# Designing a minibinder for a DUF2203 protein

The target is a DUF2203 domain-containing protein from Chloroflexota.

Target sequence: MEPDENLTLDEARRLIAYLQSELERQRALNAEMRRAVADMARAFQESLARSHQAAMDGDLERVRQIVIENRRVWQDWLRQIIEAAGRKQ

Starting binder sequence: MEEKAEELLEEFEDFDEDDPTLEQAVELQEAFFEFLESYFEEYGGDADEFEEISEYLKSYLKIIKSLN

The two are predicted to dock like this:
């Protein structure tokens, strides 16, 4: 049975170790999410540049096709974000 | 952020046709940009890079509108 309001030294040491381990796990997850932000931004900018060039060329059908091709990539990114958020919990 | 990603996936399912129109495709593109904006705000990113993307998107949309 644990003490009422105070931690023993052993209990405090175990809590600190747990919190340190949890902190490192959260830092790793946050780094993963920040990398995903950078990757998505780069991919979106590249796709946007292709769409923009097609629009400047007056080729609206090509604009449509480029966006359709990228939709699947964006859906995959969204699914990965949802999965990563689940691991963070 | 998970909730925003789930909402956007549901929106994409409405346009998960084999042959969406140009307007539908552009709407998806805009929706993903708005999500990316929220994601940048939450996890931090290069504000100058994001502003560059935003300006480029605005220019692109003006061209699309002018072409109908």
């Amino acid at each position: 049975m644990e003490p009422d309001e105070n931690l023993t030294l052993d209990e405090a040491r175990r809590l600190i170790a747990y919190l340190q381990s949890e902190l490192e796990r959260q830092r790793a997850l946050n780094a993963e999410m920040r990398r995903a932000v950078a990757d998505m931004a780069r991919a979106f900018q590249e796709s946007l540049a292709r769409s923009h060039q097609a629009a400047m060329d007056g080729d609206l059908e090509r604009v449509r096709q480029i966006v359709i091709e990228n939709r699947r990539v964006w859906q995959d990114w969204l699914r990965q974000i949802i999965e990563a958020a689940g691991r963070k919990q | 952020m998970e909730e925003k990603a789930e909402e956007l996936l549901e929106e994409f399912e409405d346009f998960d046709e084999d042959d969406p129109t140009l307007e539908q495709a552009v709407e998806l593109q805009e929706a993903f940009f708005e999500f990316l904006e929220s994601y940048f705000e939450e996890y931090g990113g290069d504000a100058d890079e994001f502003e560059e993307i935003s300006e480029y998107l605005k220019s692109y949309l003006k061209i699309i509108k002018s072409l109908n």

Every structure and outcome here comes from computation, and no affinity has been measured.

## The middle helix and the loop before it

Each design is compared with its parent, the best binder so far. The first makes the replacement p.Phe33Ile in the binder's middle helix, where phenylalanine rests against target Phe44. It is predicted to bind far worse, and no reliable bound structure emerges. A shorter, branched side chain may be a poor substitute for one aromatic ring meeting another.

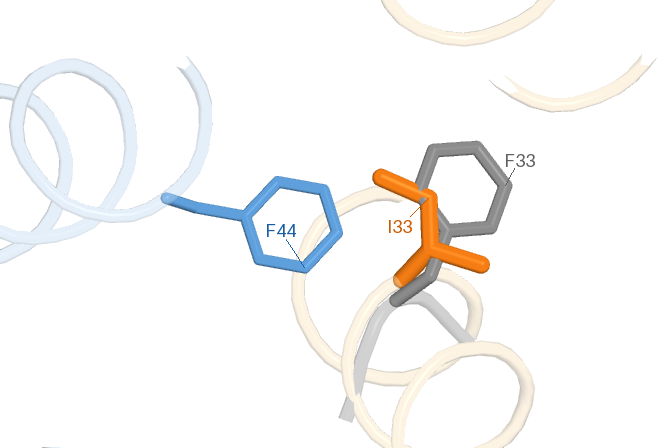
The p.Phe33Ile replacement beside target Phe44, with the old side chain in gray, the new one in orange and target residues in blue. Here and below, any dashes link polar atoms that lie close in one sampled model; the description keeps to bonds found in a majority of the models.

The replacement p.Glu17Arg reverses the charge of a loop residue that has no lasting contact with the target. It is predicted to be harmless, though it brings no gain. Arginine finds no partner either, which probably explains why the charge matters so little.

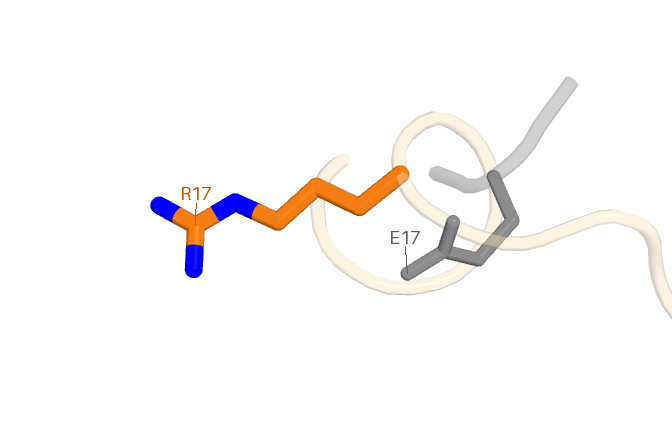
The p.Glu17Arg replacement, with no target residue near enough to show.

With p.Glu17Met, the same unengaged glutamate gives way to a nonpolar side chain. Predicted binding is again about the same. Methionine also stays clear of the target, while binder Gln29 trades its contact with target Phe44 for a hydrogen bond to target Ser51. Neither version of position 17 is kept.

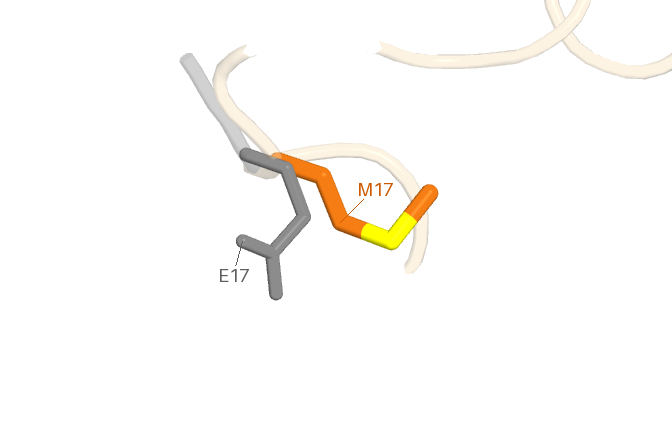
The p.Glu17Met replacement, with no target residue in range.

The next design combines p.Leu36Tyr and p.Ile64Asn. Leu36 lies against target Met40, Ala41 and Phe44, and Ile64, in the third helix, meets target Val63. Predicted binding is much weaker, and the binder cannot be placed with confidence. Tyrosine may crowd a snug nonpolar site, or asparagine may put a polar amide where a hydrocarbon is needed. The two effects cannot be separated.

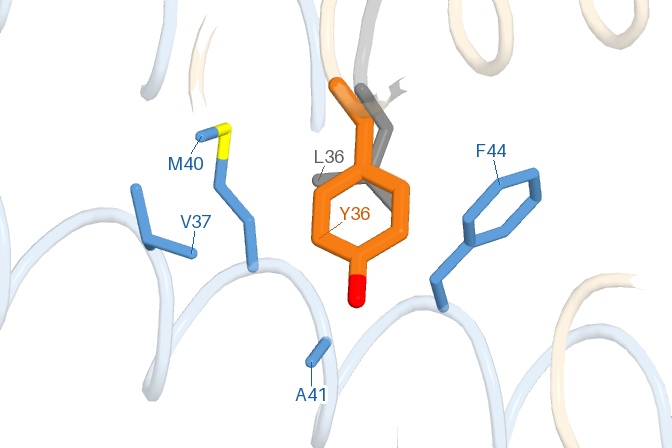
The p.Leu36Tyr replacement among target Val37, Met40, Ala41 and Phe44.

In p.Gln29Leu, the outgoing glutamine touches target Phe44, Val67 and Trp74. This replacement is predicted to be very harmful, leaving no trustworthy model of the complex. Such nonpolar neighbors might seem to invite leucine, but the site may depend on glutamine's slender shape or its ability to form hydrogen bonds.

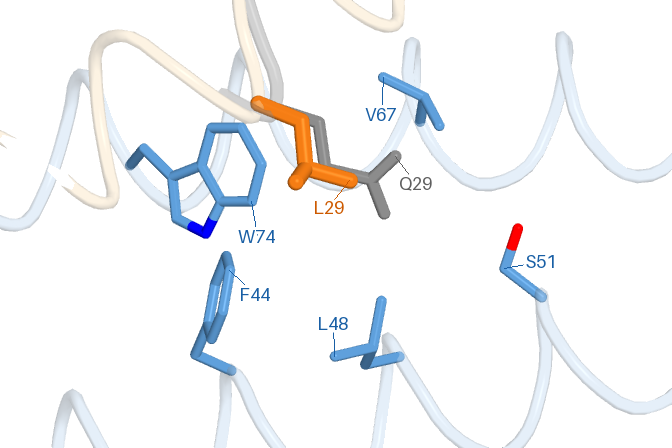
The p.Gln29Leu replacement with target Phe44, Leu48, Ser51, Val67 and Trp74.

## The third helix and neighboring contacts

Binder Leu57 sits against target Leu48, and p.Leu57Tyr enlarges it to a ring. The design is predicted to bind about as well as the parent, which stays. Tyrosine keeps Leu48 and also reaches target Phe44, but binder Tyr60 loses target Ala55. The site seems to have room for a larger residue without rewarding it.

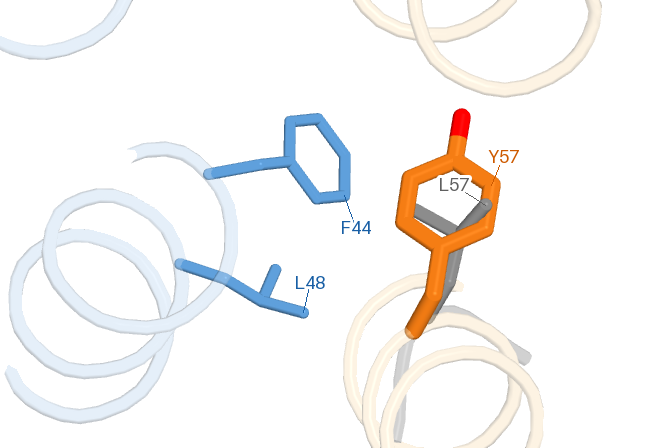
The p.Leu57Tyr replacement beside target Phe44 and Leu48.

Next comes p.Tyr56Arg, where tyrosine lies across target Leu48, Ala49 and His52. It is predicted to be helpful, and this design becomes the parent. Arginine retains all three contacts. Elsewhere, binder Glu52 gains a hydrogen bond to target Gln45 and binder Phe35 reaches target Met40, while binder Ile63 leaves target His52. Arginine's long stem can pack against nonpolar groups while its charged tip stays solvated, which may suit this partly polar patch.

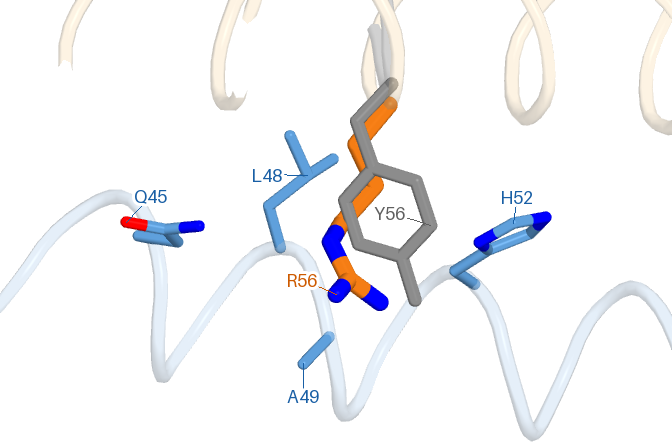
The p.Tyr56Arg replacement with target Gln45, Leu48, Ala49 and His52.

Two replacements arrive together in p.Ala25Phe and p.Ser59Ala. Ala25, in the middle helix, touches target Val67, and Ser59 forms a hydrogen bond with target His52. The pair is predicted to bind far worse. Phe25 reaches target Val67 and Ile68, but binder Pro20 loses Ile68 and binder Ile64 loses target Val63. Ala59, lacking a hydroxyl, only grazes His52. The cause could be a ring wedging the helices apart, the missing hydrogen bond, or both.

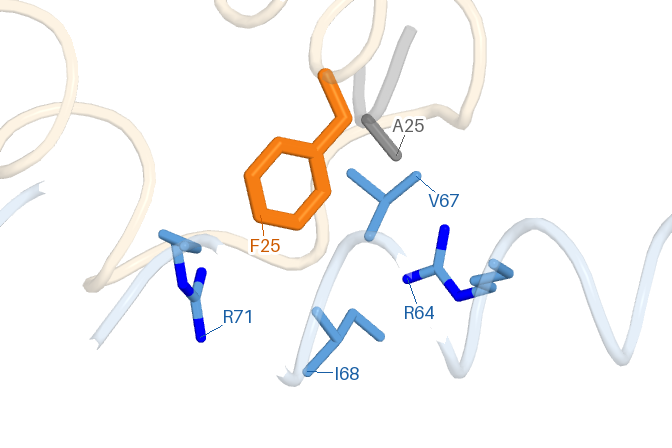
The p.Ala25Phe replacement near target Arg64, Val67, Ile68 and Arg71.

The replacement p.Glu52Arg removes the glutamate that now forms a hydrogen bond with target Gln45. Predicted binding hardly changes, and the parent stands. Arginine makes no persistent contact, so that bond appears dispensable, as exposed hydrogen bonds often are when water can take their place.

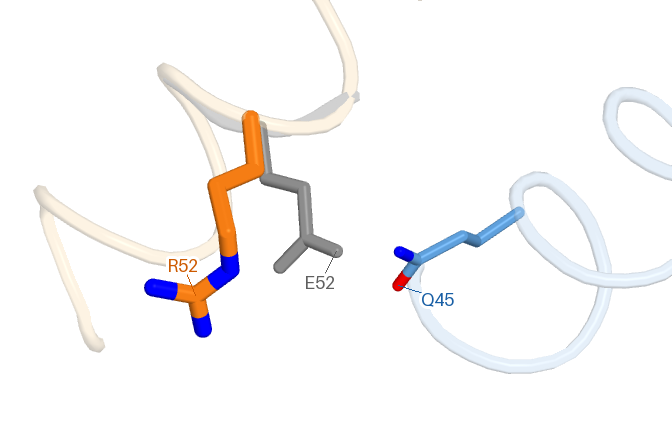
The p.Glu52Arg replacement near target Gln45.

## Packing across the three helices

In the design with p.Leu8Gln and p.Ala25Lys, the original leucine, in the first helix, touches target Leu78, and the alanine touches target Val67. Together they are predicted to be very harmful, and no dependable binding position is found. Both put polar groups at nonpolar contacts. Position 25 may need to stay small, but both larger residues have been tried alongside another replacement, so this remains an inference.

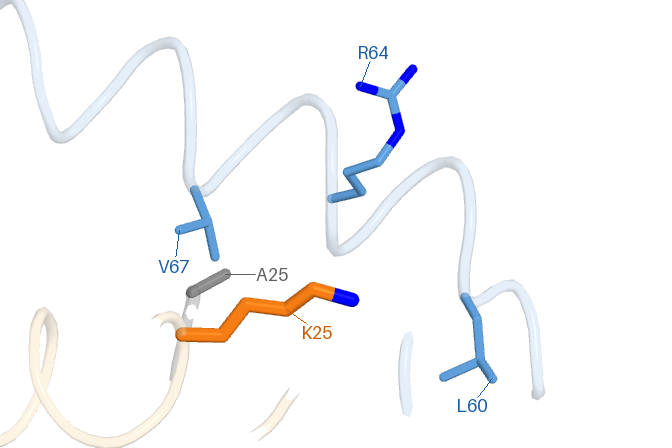
The p.Ala25Lys replacement near target Leu60, Arg64 and Val67.

Now p.Phe33Ile returns on the parent carrying Arg56, again removing the ring that meets target Phe44. Predicted binding is weaker, though this time a bound structure can be modelled. Isoleucine still touches Phe44, but binder Leu36 no longer does, and binder Phe35 loses target Met40. New contacts from binder Phe12 and Phe15 to target Arg71 do not compensate. Both attempts suggest that the ring supports the packing around Phe44.

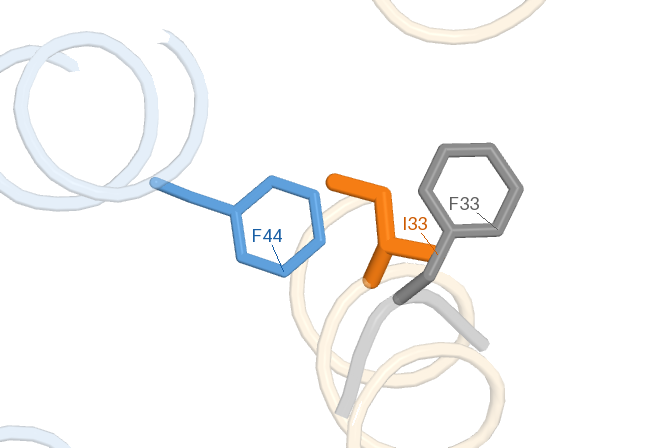
The p.Phe33Ile replacement beside target Phe44.

Binder Tyr60 spans target Leu48, Ser51, His52, Ala55 and Val63, and p.Tyr60Thr shortens it considerably. This design is predicted to bind worse. Threonine keeps only His52, to which it forms a hydrogen bond, and the end of the third helix picks up contacts with target Met56, Gly58 and Leu60. These apparently cannot make up for the broad surface that the ring covers.

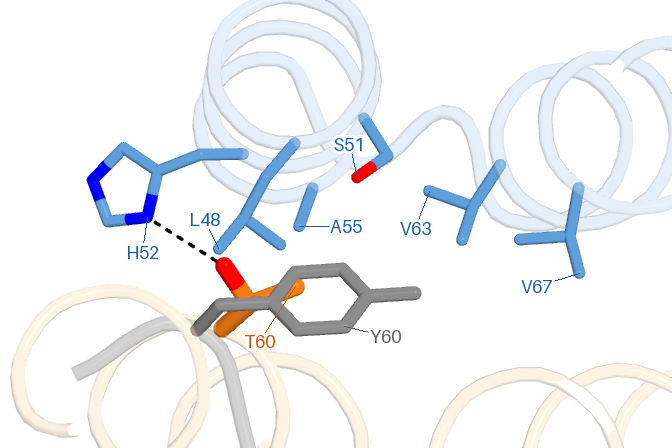
The p.Tyr60Thr replacement with target Leu48, Ser51, His52, Ala55, Val63 and Val67.

With p.Gln29Phe, an aromatic ring takes over from the glutamine lying among target Phe44, Val67 and Trp74. Predicted binding is far weaker, and the model settles on no convincing arrangement. Leucine and phenylalanine differ in size, yet both are broader near the backbone than glutamine and both lack its amide. Shape, polarity or both may therefore matter here.

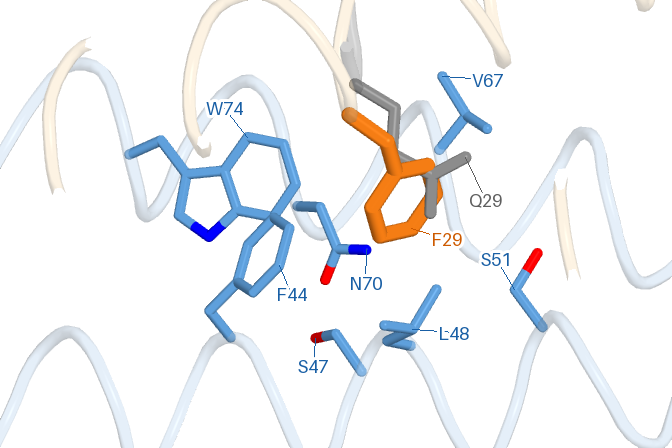
The p.Gln29Phe replacement with surrounding target residues, including Phe44, Ser51, Val67 and Trp74.

## The first two helices against the target's C-terminal helix

The replacement p.Phe12Ile removes a ring that contacts target Arg71, Trp74, Gln75 and Leu78. The design is predicted to bind better and takes over as parent. Isoleucine touches only Arg71 and Gln75. Binder Leu28 now reaches target Trp74, while binder Gln29 loses both Trp74 and Phe44. The smaller residue may let the helices settle more comfortably, although the contacts alone do not explain the gain.

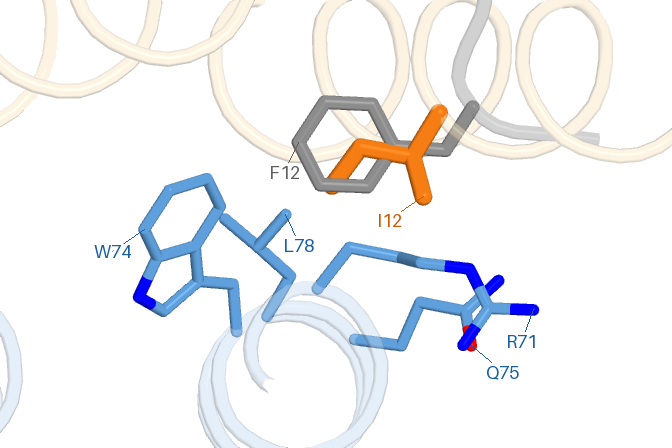
The p.Phe12Ile replacement with target Arg71, Trp74, Gln75 and Leu78.

The middle helix then receives p.Leu22Val and p.Phe35Leu. In the parent, Leu22 meets target Leu60 and Val63, and Phe35 meets target Met40, Leu78 and Ile81. Predicted binding is stronger, so both are carried forward. Val22 touches target Leu60 and Arg64, whereas Leu35 only brushes Leu78. Binder Gln29 regains target Phe44 and Trp74, and binder Phe32 adds target Trp77, though binder Leu36 and Tyr39 give up some packing. Less bulk may let the center of the helix seat better, but neither replacement can be credited alone.

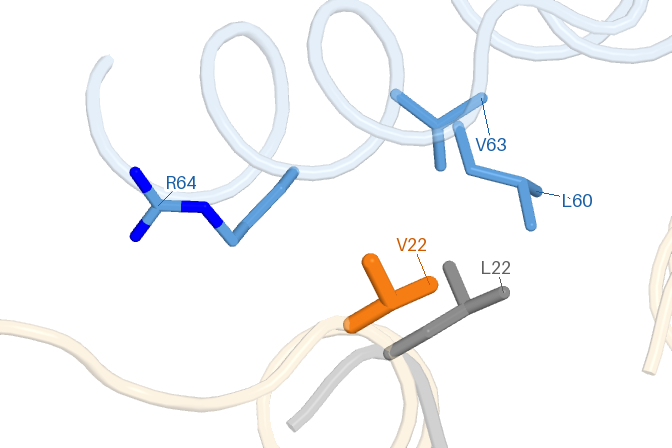
The p.Leu22Val replacement with target Leu60, Val63 and Arg64.

## The margins of the interface

By now binder Glu52 makes only glancing contact with target Gln45, and p.Glu52Gln removes its charge. This is predicted to be harmless but no improvement, and it is not kept. Glutamine is just as loosely engaged. Negative, positive and neutral polar residues have all fared alike here, as expected of a peripheral position.

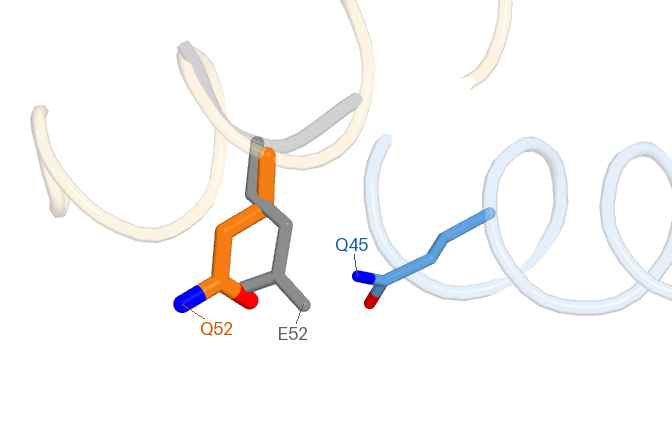
The p.Glu52Gln replacement near target Gln45.

The pair p.Leu35Asn and p.Glu52Leu alters two residues that lightly touch target Leu78 and Gln45, respectively. The design is predicted to bind worse. Neither new side chain holds a contact. Binder Gln29 loses target Phe44 and Trp74, and a salt bridge from binder Glu13 to target Arg79 disappears, although binder Leu36 and Tyr39 recover some packing. Asparagine, a poor helix former placed beside a nonpolar surface, is the likelier cause given the tolerance at position 52, but leucine has not been tested there alone.

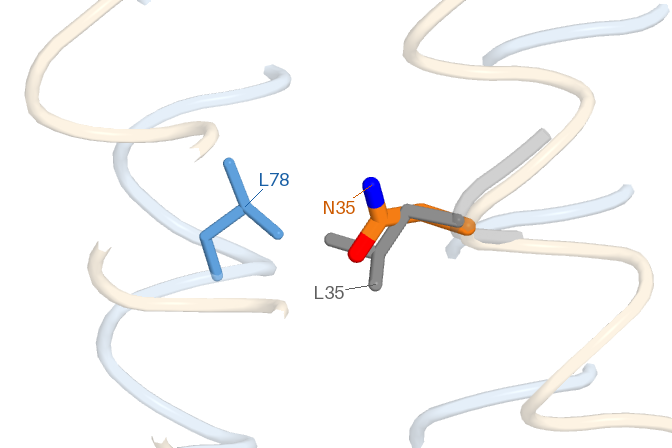
The p.Leu35Asn replacement near target Leu78.

Near the binder's N terminus, p.Glu6Arg reverses the charge of a residue resting on target Ile82. Predicted binding is essentially unchanged, and the parent remains. Arginine makes the same contact, which probably depends on the hydrocarbon stem that both side chains offer.

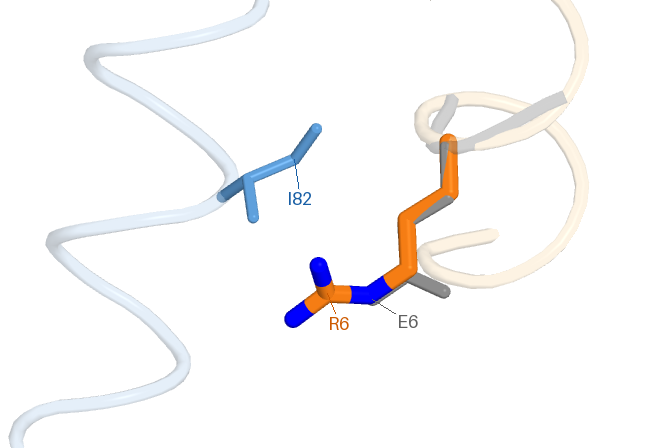
The p.Glu6Arg replacement beside target Ile82.

The adjacent binder residue, Ala5, also touches target Ile82, and p.Ala5Val adds two methyl groups to it. This design is predicted to bind much like the parent and is not adopted. Valine keeps Ile82 and adds target Leu78, but a little extra packing near the end of a helix seems to count for little.

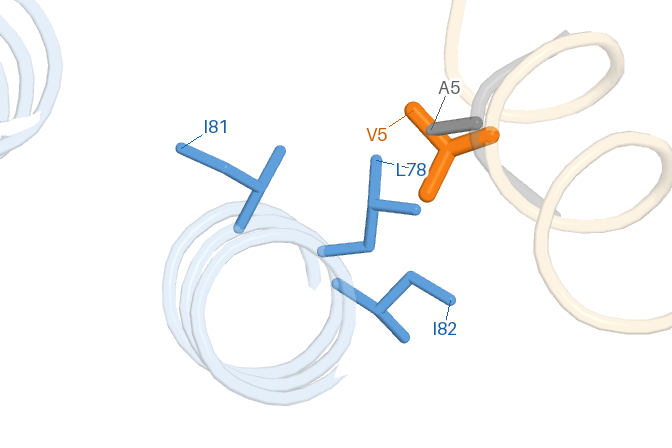
The p.Ala5Val replacement with target Leu78, Ile81 and Ile82.

## The interface as a whole

The best design carries p.Phe12Ile, p.Leu22Val, p.Phe35Leu and p.Tyr56Arg. It is predicted to bind far better than the starting binder, and its interface is modelled with confidence.

Best binder sequence: MEEKAEELLEEIEDFDEDDPTVEQAVELQEAFFELLESYFEEYGGDADEFEEISERLKSYLKIIKSLN

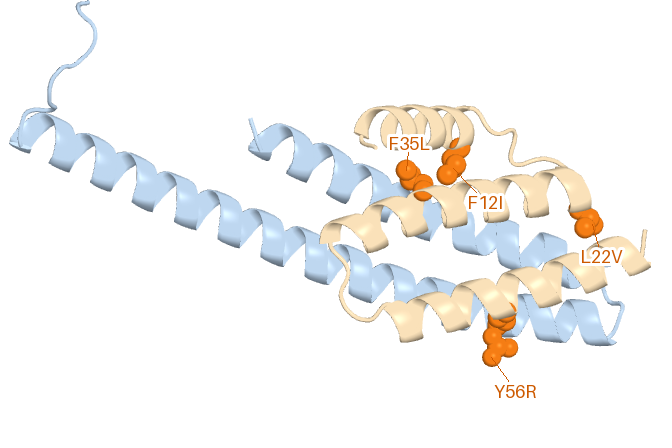
The whole complex, with the target in pale blue, the binder in pale orange and side chains that differ from the start as orange spheres.

The predictions favor a well-fitted, mostly nonpolar middle helix against target Met40, Phe44, Val67, Trp74 and Trp77. Here the binder does best with glutamine at 29 and an aromatic ring at 33. Phe32 and Leu36 complete this patch, though Phe32 is never varied and Leu36 only in a pair. On the third helix, the predictions favor a broad ring at 60 and arginine over tyrosine at 56, both facing target Leu48 and His52.

Moderate size is favored elsewhere: isoleucine at 12, against target Arg71 and Gln75, and valine at 22 together with leucine at 35. Evidence from paired replacements also supports keeping Ala25 small, Leu8 and Ile64 nonpolar, and the hydrogen bond from Ser59 to target His52. Binder positions 5, 6, 17, 52 and 57 accept the single replacements tried, with no predicted gain.

The changes to avoid are leucine or phenylalanine at 29, loss of the ring at 33 or 60 and, less certainly, bulk at 25 or 36 and polar amides at 8, 35 or 64. Overall, the predictions favor side chains that fit their sites, even when a larger one would touch more of the target.